# Substitutions in a minibinder against a Nostoc oxidoreductase

The surface this binder covers on the NAD(P)H-dependent oxidoreductase of Nostoc sp. is a largely hydrophobic strand flanked by helices and loops. The 67-residue minibinder pairs its second strand with that strand and lays its first strand and first helix on the surrounding surface. All structures and changes in binding described here are computed, and none has been checked by experiment.

Target sequence: MPHFTPELDGDTLPTSVRDWRAVLEKYDGVIISTPEYAYGMPGVLKNALDWIVSSGELVGKPVATISASPSELGGSKAHASLVLTLTALAANLVEGGSVTISFIGKKLNANGELTDLNTVQSLKFLLDALVRGIIDNRK

Starting binder sequence: GRIVEFAFDIKGERILIIAGAENREEAAGFFYLIEELMEDLGVDEEEVERFRKRRREFLEAFEEEDE

Each mutant is made from, and compared with, the best design so far.

## p.Gly29Asn and p.Asp40Pro

What do these substitutions in the binder's first helix do?

Prediction: They are expected to help, and both are carried forward. Binder Asn29 reaches target Ile104 and Leu108, where glycine had no lasting contact. Binder Pro40 still touches target Lys124 but gives up aspartate's salt bridge. The added packing may outweigh that loss, though this mutant cannot separate the two effects.

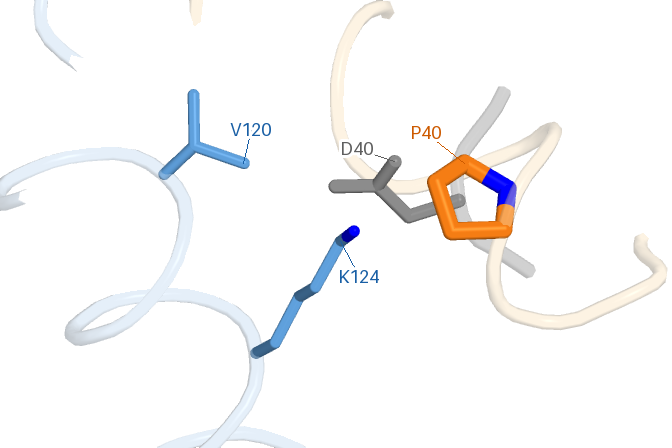
The p.Asp40Pro site with target Val120 and Lys124; in close-ups the old side chain is gray, the new one orange and target residues blue. Dashes in these pictures mark polar contacts in a single prediction; the discussion ignores those that don't recur across predictions.

## p.Glu35His

Does exchanging this first-helix glutamate for histidine matter?

Prediction: The mutant scores about level with the best design so far and is not kept. Neither side chain steadily engages the target, which may explain the indifference.

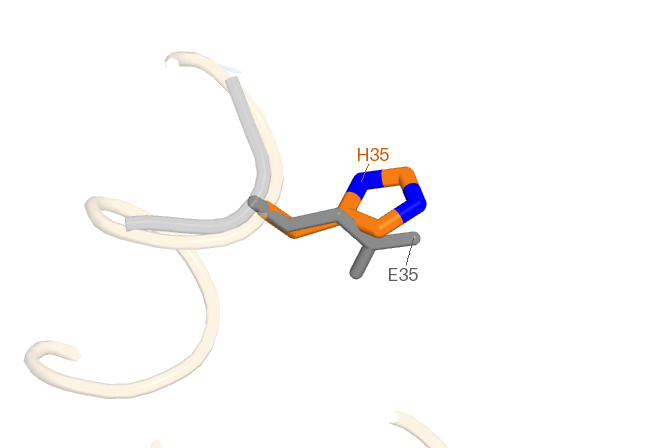
The p.Glu35His site, with no target residue near enough to draw.

## p.Glu22Pro

How does proline fare in the loop before the binder's first helix?

Prediction: It is predicted to be tolerated, without gain, and glutamate stays. Both side chains rest against target Tyr37 and Pro42, suggesting that this contact does not require a negative charge.

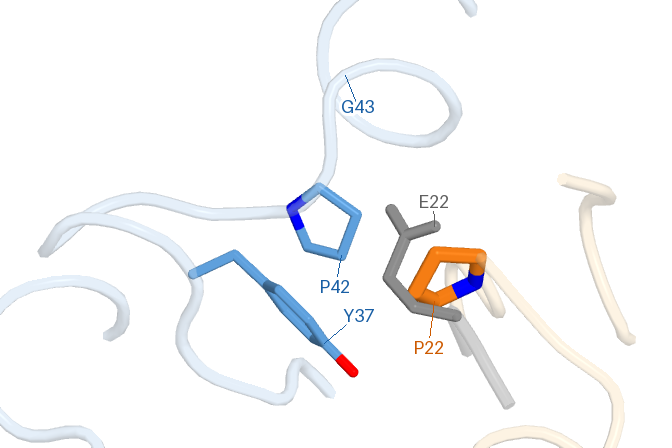
The p.Glu22Pro site with target Tyr37, Pro42 and Gly43.

## p.Glu5Pro and p.Glu26Leu

What follows from proline in the binder's first strand together with leucine in its first helix?

Prediction: Predicted affinity decreases sharply, and the pair is dropped. Binder Glu5 lay against target Trp20, while binder Glu26 touched target Pro35 and hydrogen-bonded to Tyr37. The mutant cannot be placed reliably on the target. Proline can disrupt a strand and leucine cannot make that hydrogen bond, so either could be responsible.

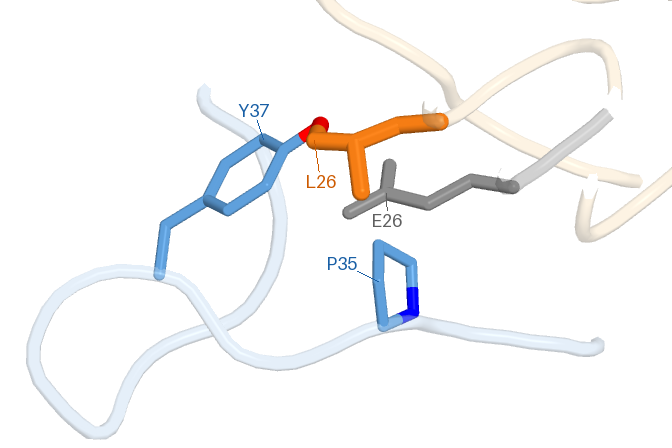
The p.Glu26Leu site with target Pro35 and Tyr37.

## p.Ile15Met and p.Leu16Met

How do neighbouring methionines affect the binder's second strand?

Prediction: They are predicted to diminish binding and are not kept. Binder Met16 preserves leucine's contacts, but Met15 trades target Ile31 for Val131. Flexible, unbranched side chains may fit the paired strands less snugly, although neither substitution is tested alone.

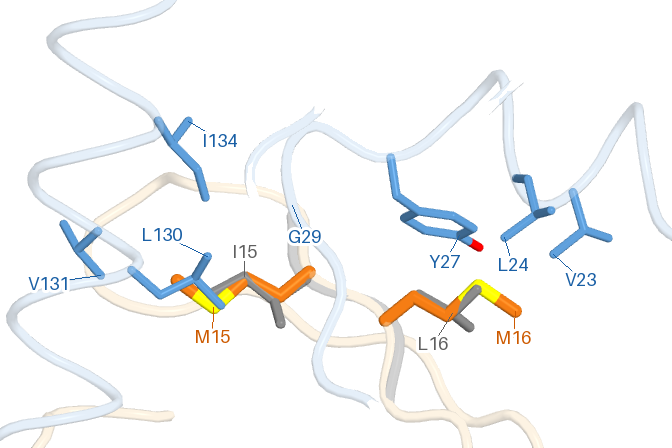
The p.Ile15Met and p.Leu16Met sites with target residues including Val23, Tyr27, Leu130, Val131 and Ile134.

## p.Glu26Trp

What does a large aromatic residue do early in the binder's first helix?

Prediction: It is expected to hurt, so glutamate stays. Binder Trp26 still meets target Pro35 but loses the packing and hydrogen bond with target Tyr37. Bulk seems a poor replacement for a well-placed hydrogen-bond acceptor.

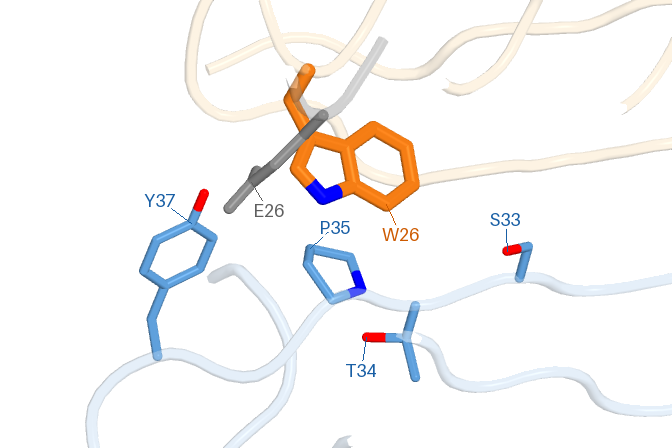
The p.Glu26Trp site with target Ser33, Thr34, Pro35 and Tyr37.

## p.Glu13Thr and p.Ile15Val

What happens when these second-strand side chains shrink?

Prediction: Predicted affinity hardly moves, and the pair is not adopted. Binder Thr13 loses the salt bridge to target Arg138 but also escapes the like charge of target Asp28, changes that may cancel. Binder Val15 lets go of target Ile134 yet, unlike methionine, retains Ile31.

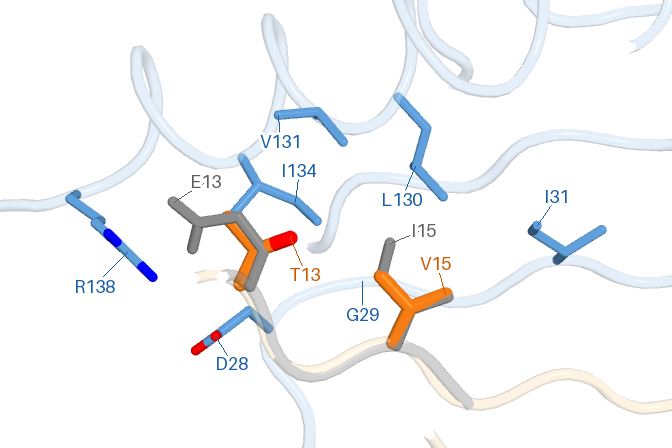
The p.Glu13Thr and p.Ile15Val sites with target residues including Asp28, Ile31, Ile134 and Arg138.

## p.Ile18Arg

How does arginine fare farther along the same binder strand?

Prediction: It is predicted to be damaging and is discarded. Binder Arg18 keeps the backbone pairing and the contact with target Trp20, but loses isoleucine's contact with target Val30. A charge probably suits this hydrophobic patch poorly.

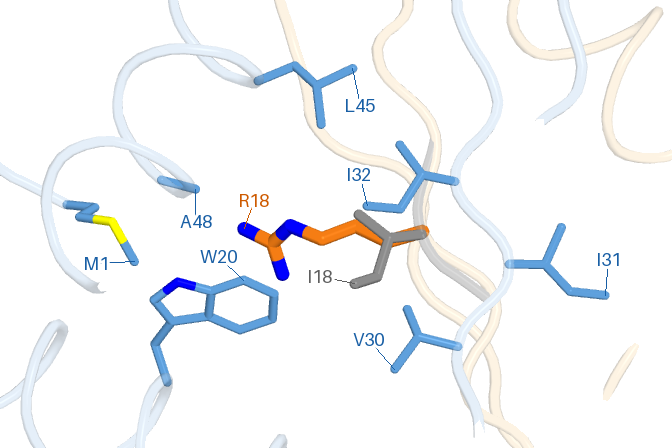
The p.Ile18Arg site with target residues including Trp20, Val30, Ile32 and Leu45.

## p.Gly42Arg

What does arginine do in place of glycine late in the binder's first helix?

Prediction: It is predicted to boost binding and is carried forward. Neither residue holds a steady target contact. Elsewhere, binder Ile3 gains target Ala48 and binder Glu36 gains target Val120, while other contacts disappear, so the interface offers no clear explanation.

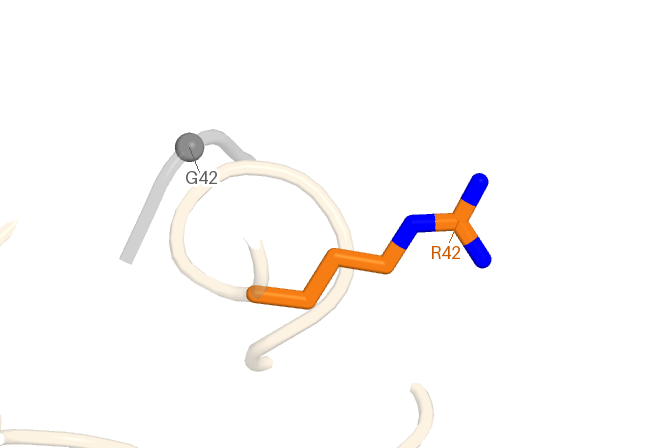
The p.Gly42Arg site, with the old binder laid onto the new pose and no target residue near enough to draw.

## p.Glu22Lys and p.Arg54Lys

What is the effect of lysines in the binder's loop and second helix?

Prediction: This mutant scores far below the best design so far and is dropped. Binder Lys22 touches target Tyr37 and Pro42 as glutamate did, and binder position 54 has no stable target contact with either residue. A positive charge at 22 may be unfavourable, but the contacts do not explain the drop and neither substitution is isolated.

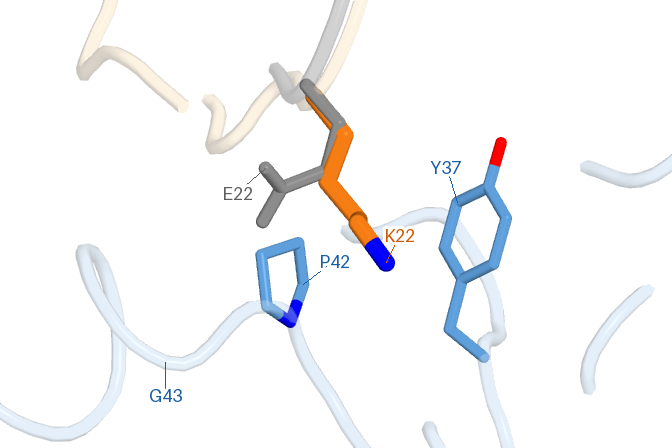
The p.Glu22Lys site with target Tyr37, Pro42 and Gly43.

## p.Ile17Leu

Does moving a side-chain branch matter in the binder's second strand?

Prediction: Predicted affinity decreases, and isoleucine stays. Both isomers touch target Ile31, but packing shifts elsewhere, with binder Ile10 losing target Leu127, for example. Isoleucine's greater preference for strands may be the reason.

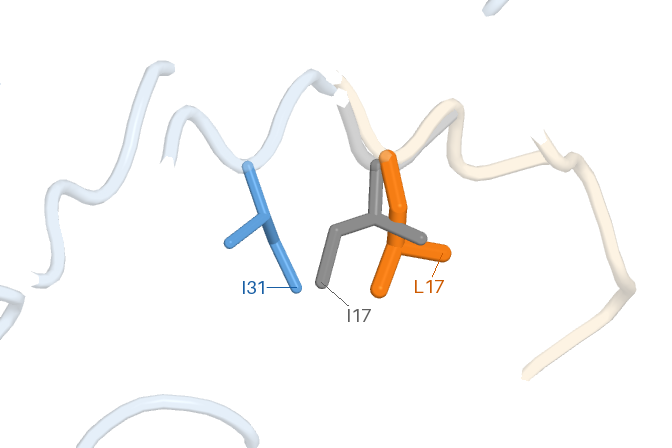
The p.Ile17Leu site with target Ile31.

## p.Pro40Ala

What if the proline introduced into the binder's first helix becomes alanine?

Prediction: The substitution is expected to hurt, so proline remains. Binder Pro40 by now has no steady target contact, whereas Ala40 touches target Lys124. Neither that contact nor alanine's usual comfort in helices accounts for the result. Proline may shape this end of the helix in a useful way.

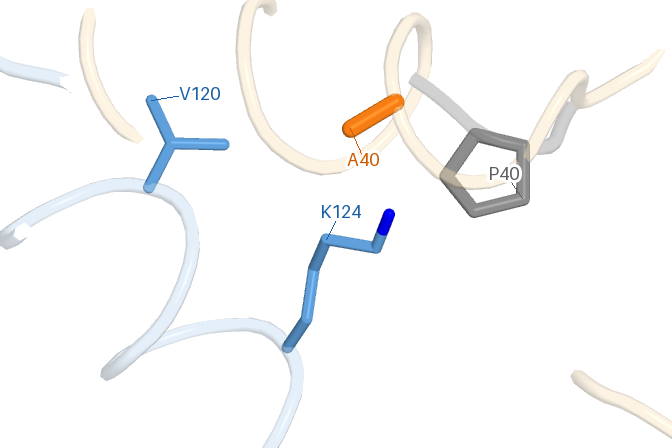
The p.Pro40Ala site with target Val120 and Lys124, the old binder laid onto the new pose.

## p.Glu22Asp

How does a shorter acid perform in the binder's loop?

Prediction: It is predicted to diminish binding and is not kept. Binder Asp22 retains target Pro42 but loses Tyr37, and binder Glu26 loses its hydrogen bond to that tyrosine. Since proline is tolerated, reaching the tyrosine may matter more than a negative charge, though the lysine mutant suggests that contact alone is no guarantee.

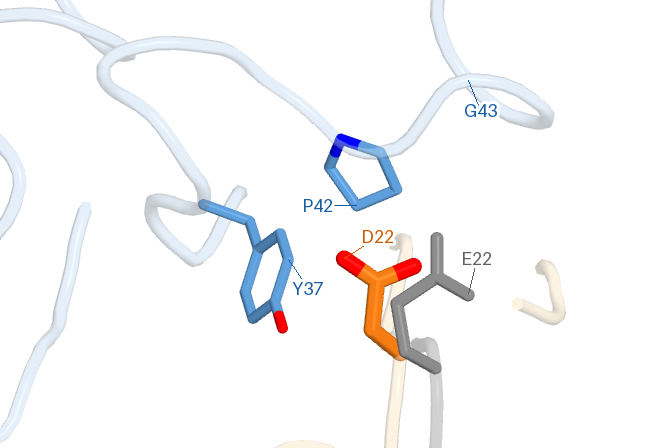
The p.Glu22Asp site with target Tyr37, Pro42 and Gly43.

## p.Tyr32Gly

What comes of removing an aromatic side chain from the binder's first helix?

Prediction: The substitution is predicted to be advantageous and is carried forward. Binder Tyr32 leaned on target Leu108 and Gly112, whereas glycine only grazes that loop. Binder Asn29 regains contact with target Ile104 and Leu108, so removing the ring may let the helix settle more closely.

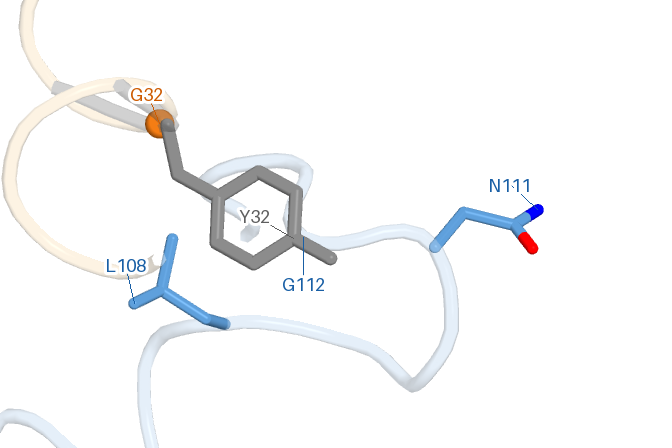
The p.Tyr32Gly site with target Leu108, Asn111 and Gly112.

## p.Asn23Arg

Does a long, positive side chain change anything at this position in the binder's loop?

Prediction: Predicted binding is essentially unchanged, and asparagine stays. Both residues merely brush target Tyr37, so little seems to depend on this side chain.

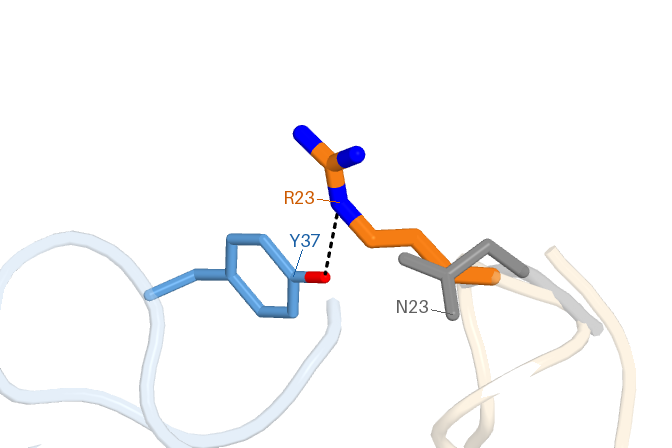
The p.Asn23Arg site with target Tyr37.

## p.Glu35His alongside Gly32 and Arg42

How does this histidine fare now that the binder's first helix has changed?

Prediction: Predicted affinity increases, and the substitution is kept. Binder Glu35 now lies near target Glu113, a like charge, and His35 packs against that residue instead. Relief of repulsion is a likely cause, and would explain why the substitution makes no difference earlier, when that contact is absent.

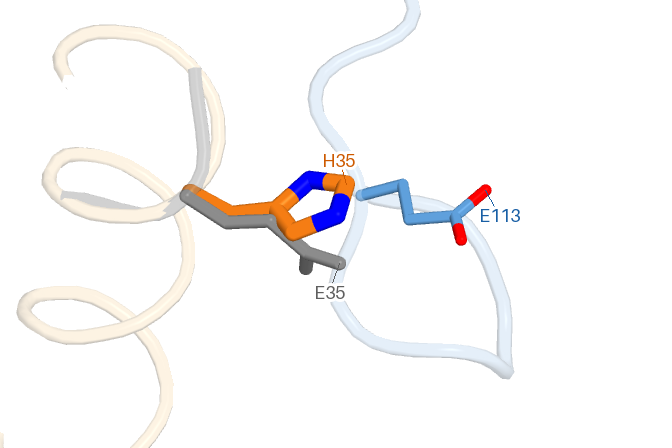
The p.Glu35His site with target Glu113.

## The best design and what the target favors

The best design overall carries p.Gly29Asn, p.Tyr32Gly, p.Glu35His, p.Asp40Pro and p.Gly42Arg. It scores far above the starting binder, and its interface is modelled with confidence.

Final binder sequence: GRIVEFAFDIKGERILIIAGAENREEAANFFGLIHELMEPLRVDEEEVERFRKRRREFLEAFEEEDE

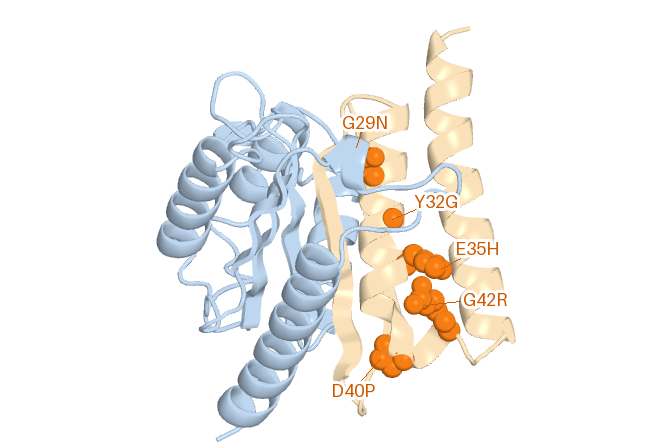
The whole final complex, with the target pale blue, the binder pale orange and side chains that differ from the start as orange spheres.

The predictions favor a binder strand that pairs with the target backbone from Asp28 to Ser33 and carries branched hydrophobic residues at binder positions 15 to 18, particularly isoleucine at 17 and 18. Near target Tyr37, they favor glutamate or proline at binder position 22 and a hydrogen-bonding glutamate at 26.

Along the binder's first helix, they favor Asn29 against target Ile104 and Leu108, glycine over tyrosine at binder position 32, and histidine over an acid at 35 when target Glu113 is close. Binder Pro40 and Arg42 are also preferred, for reasons the contacts leave open.

The predictions argue against arginine at binder position 18, leucine at 17, aspartate at 22 and tryptophan at 26. Methionines at 15 and 16, proline at 5 with leucine at 26, and lysines at 22 and 54 are disfavored as pairs, with the share of each substitution unknown.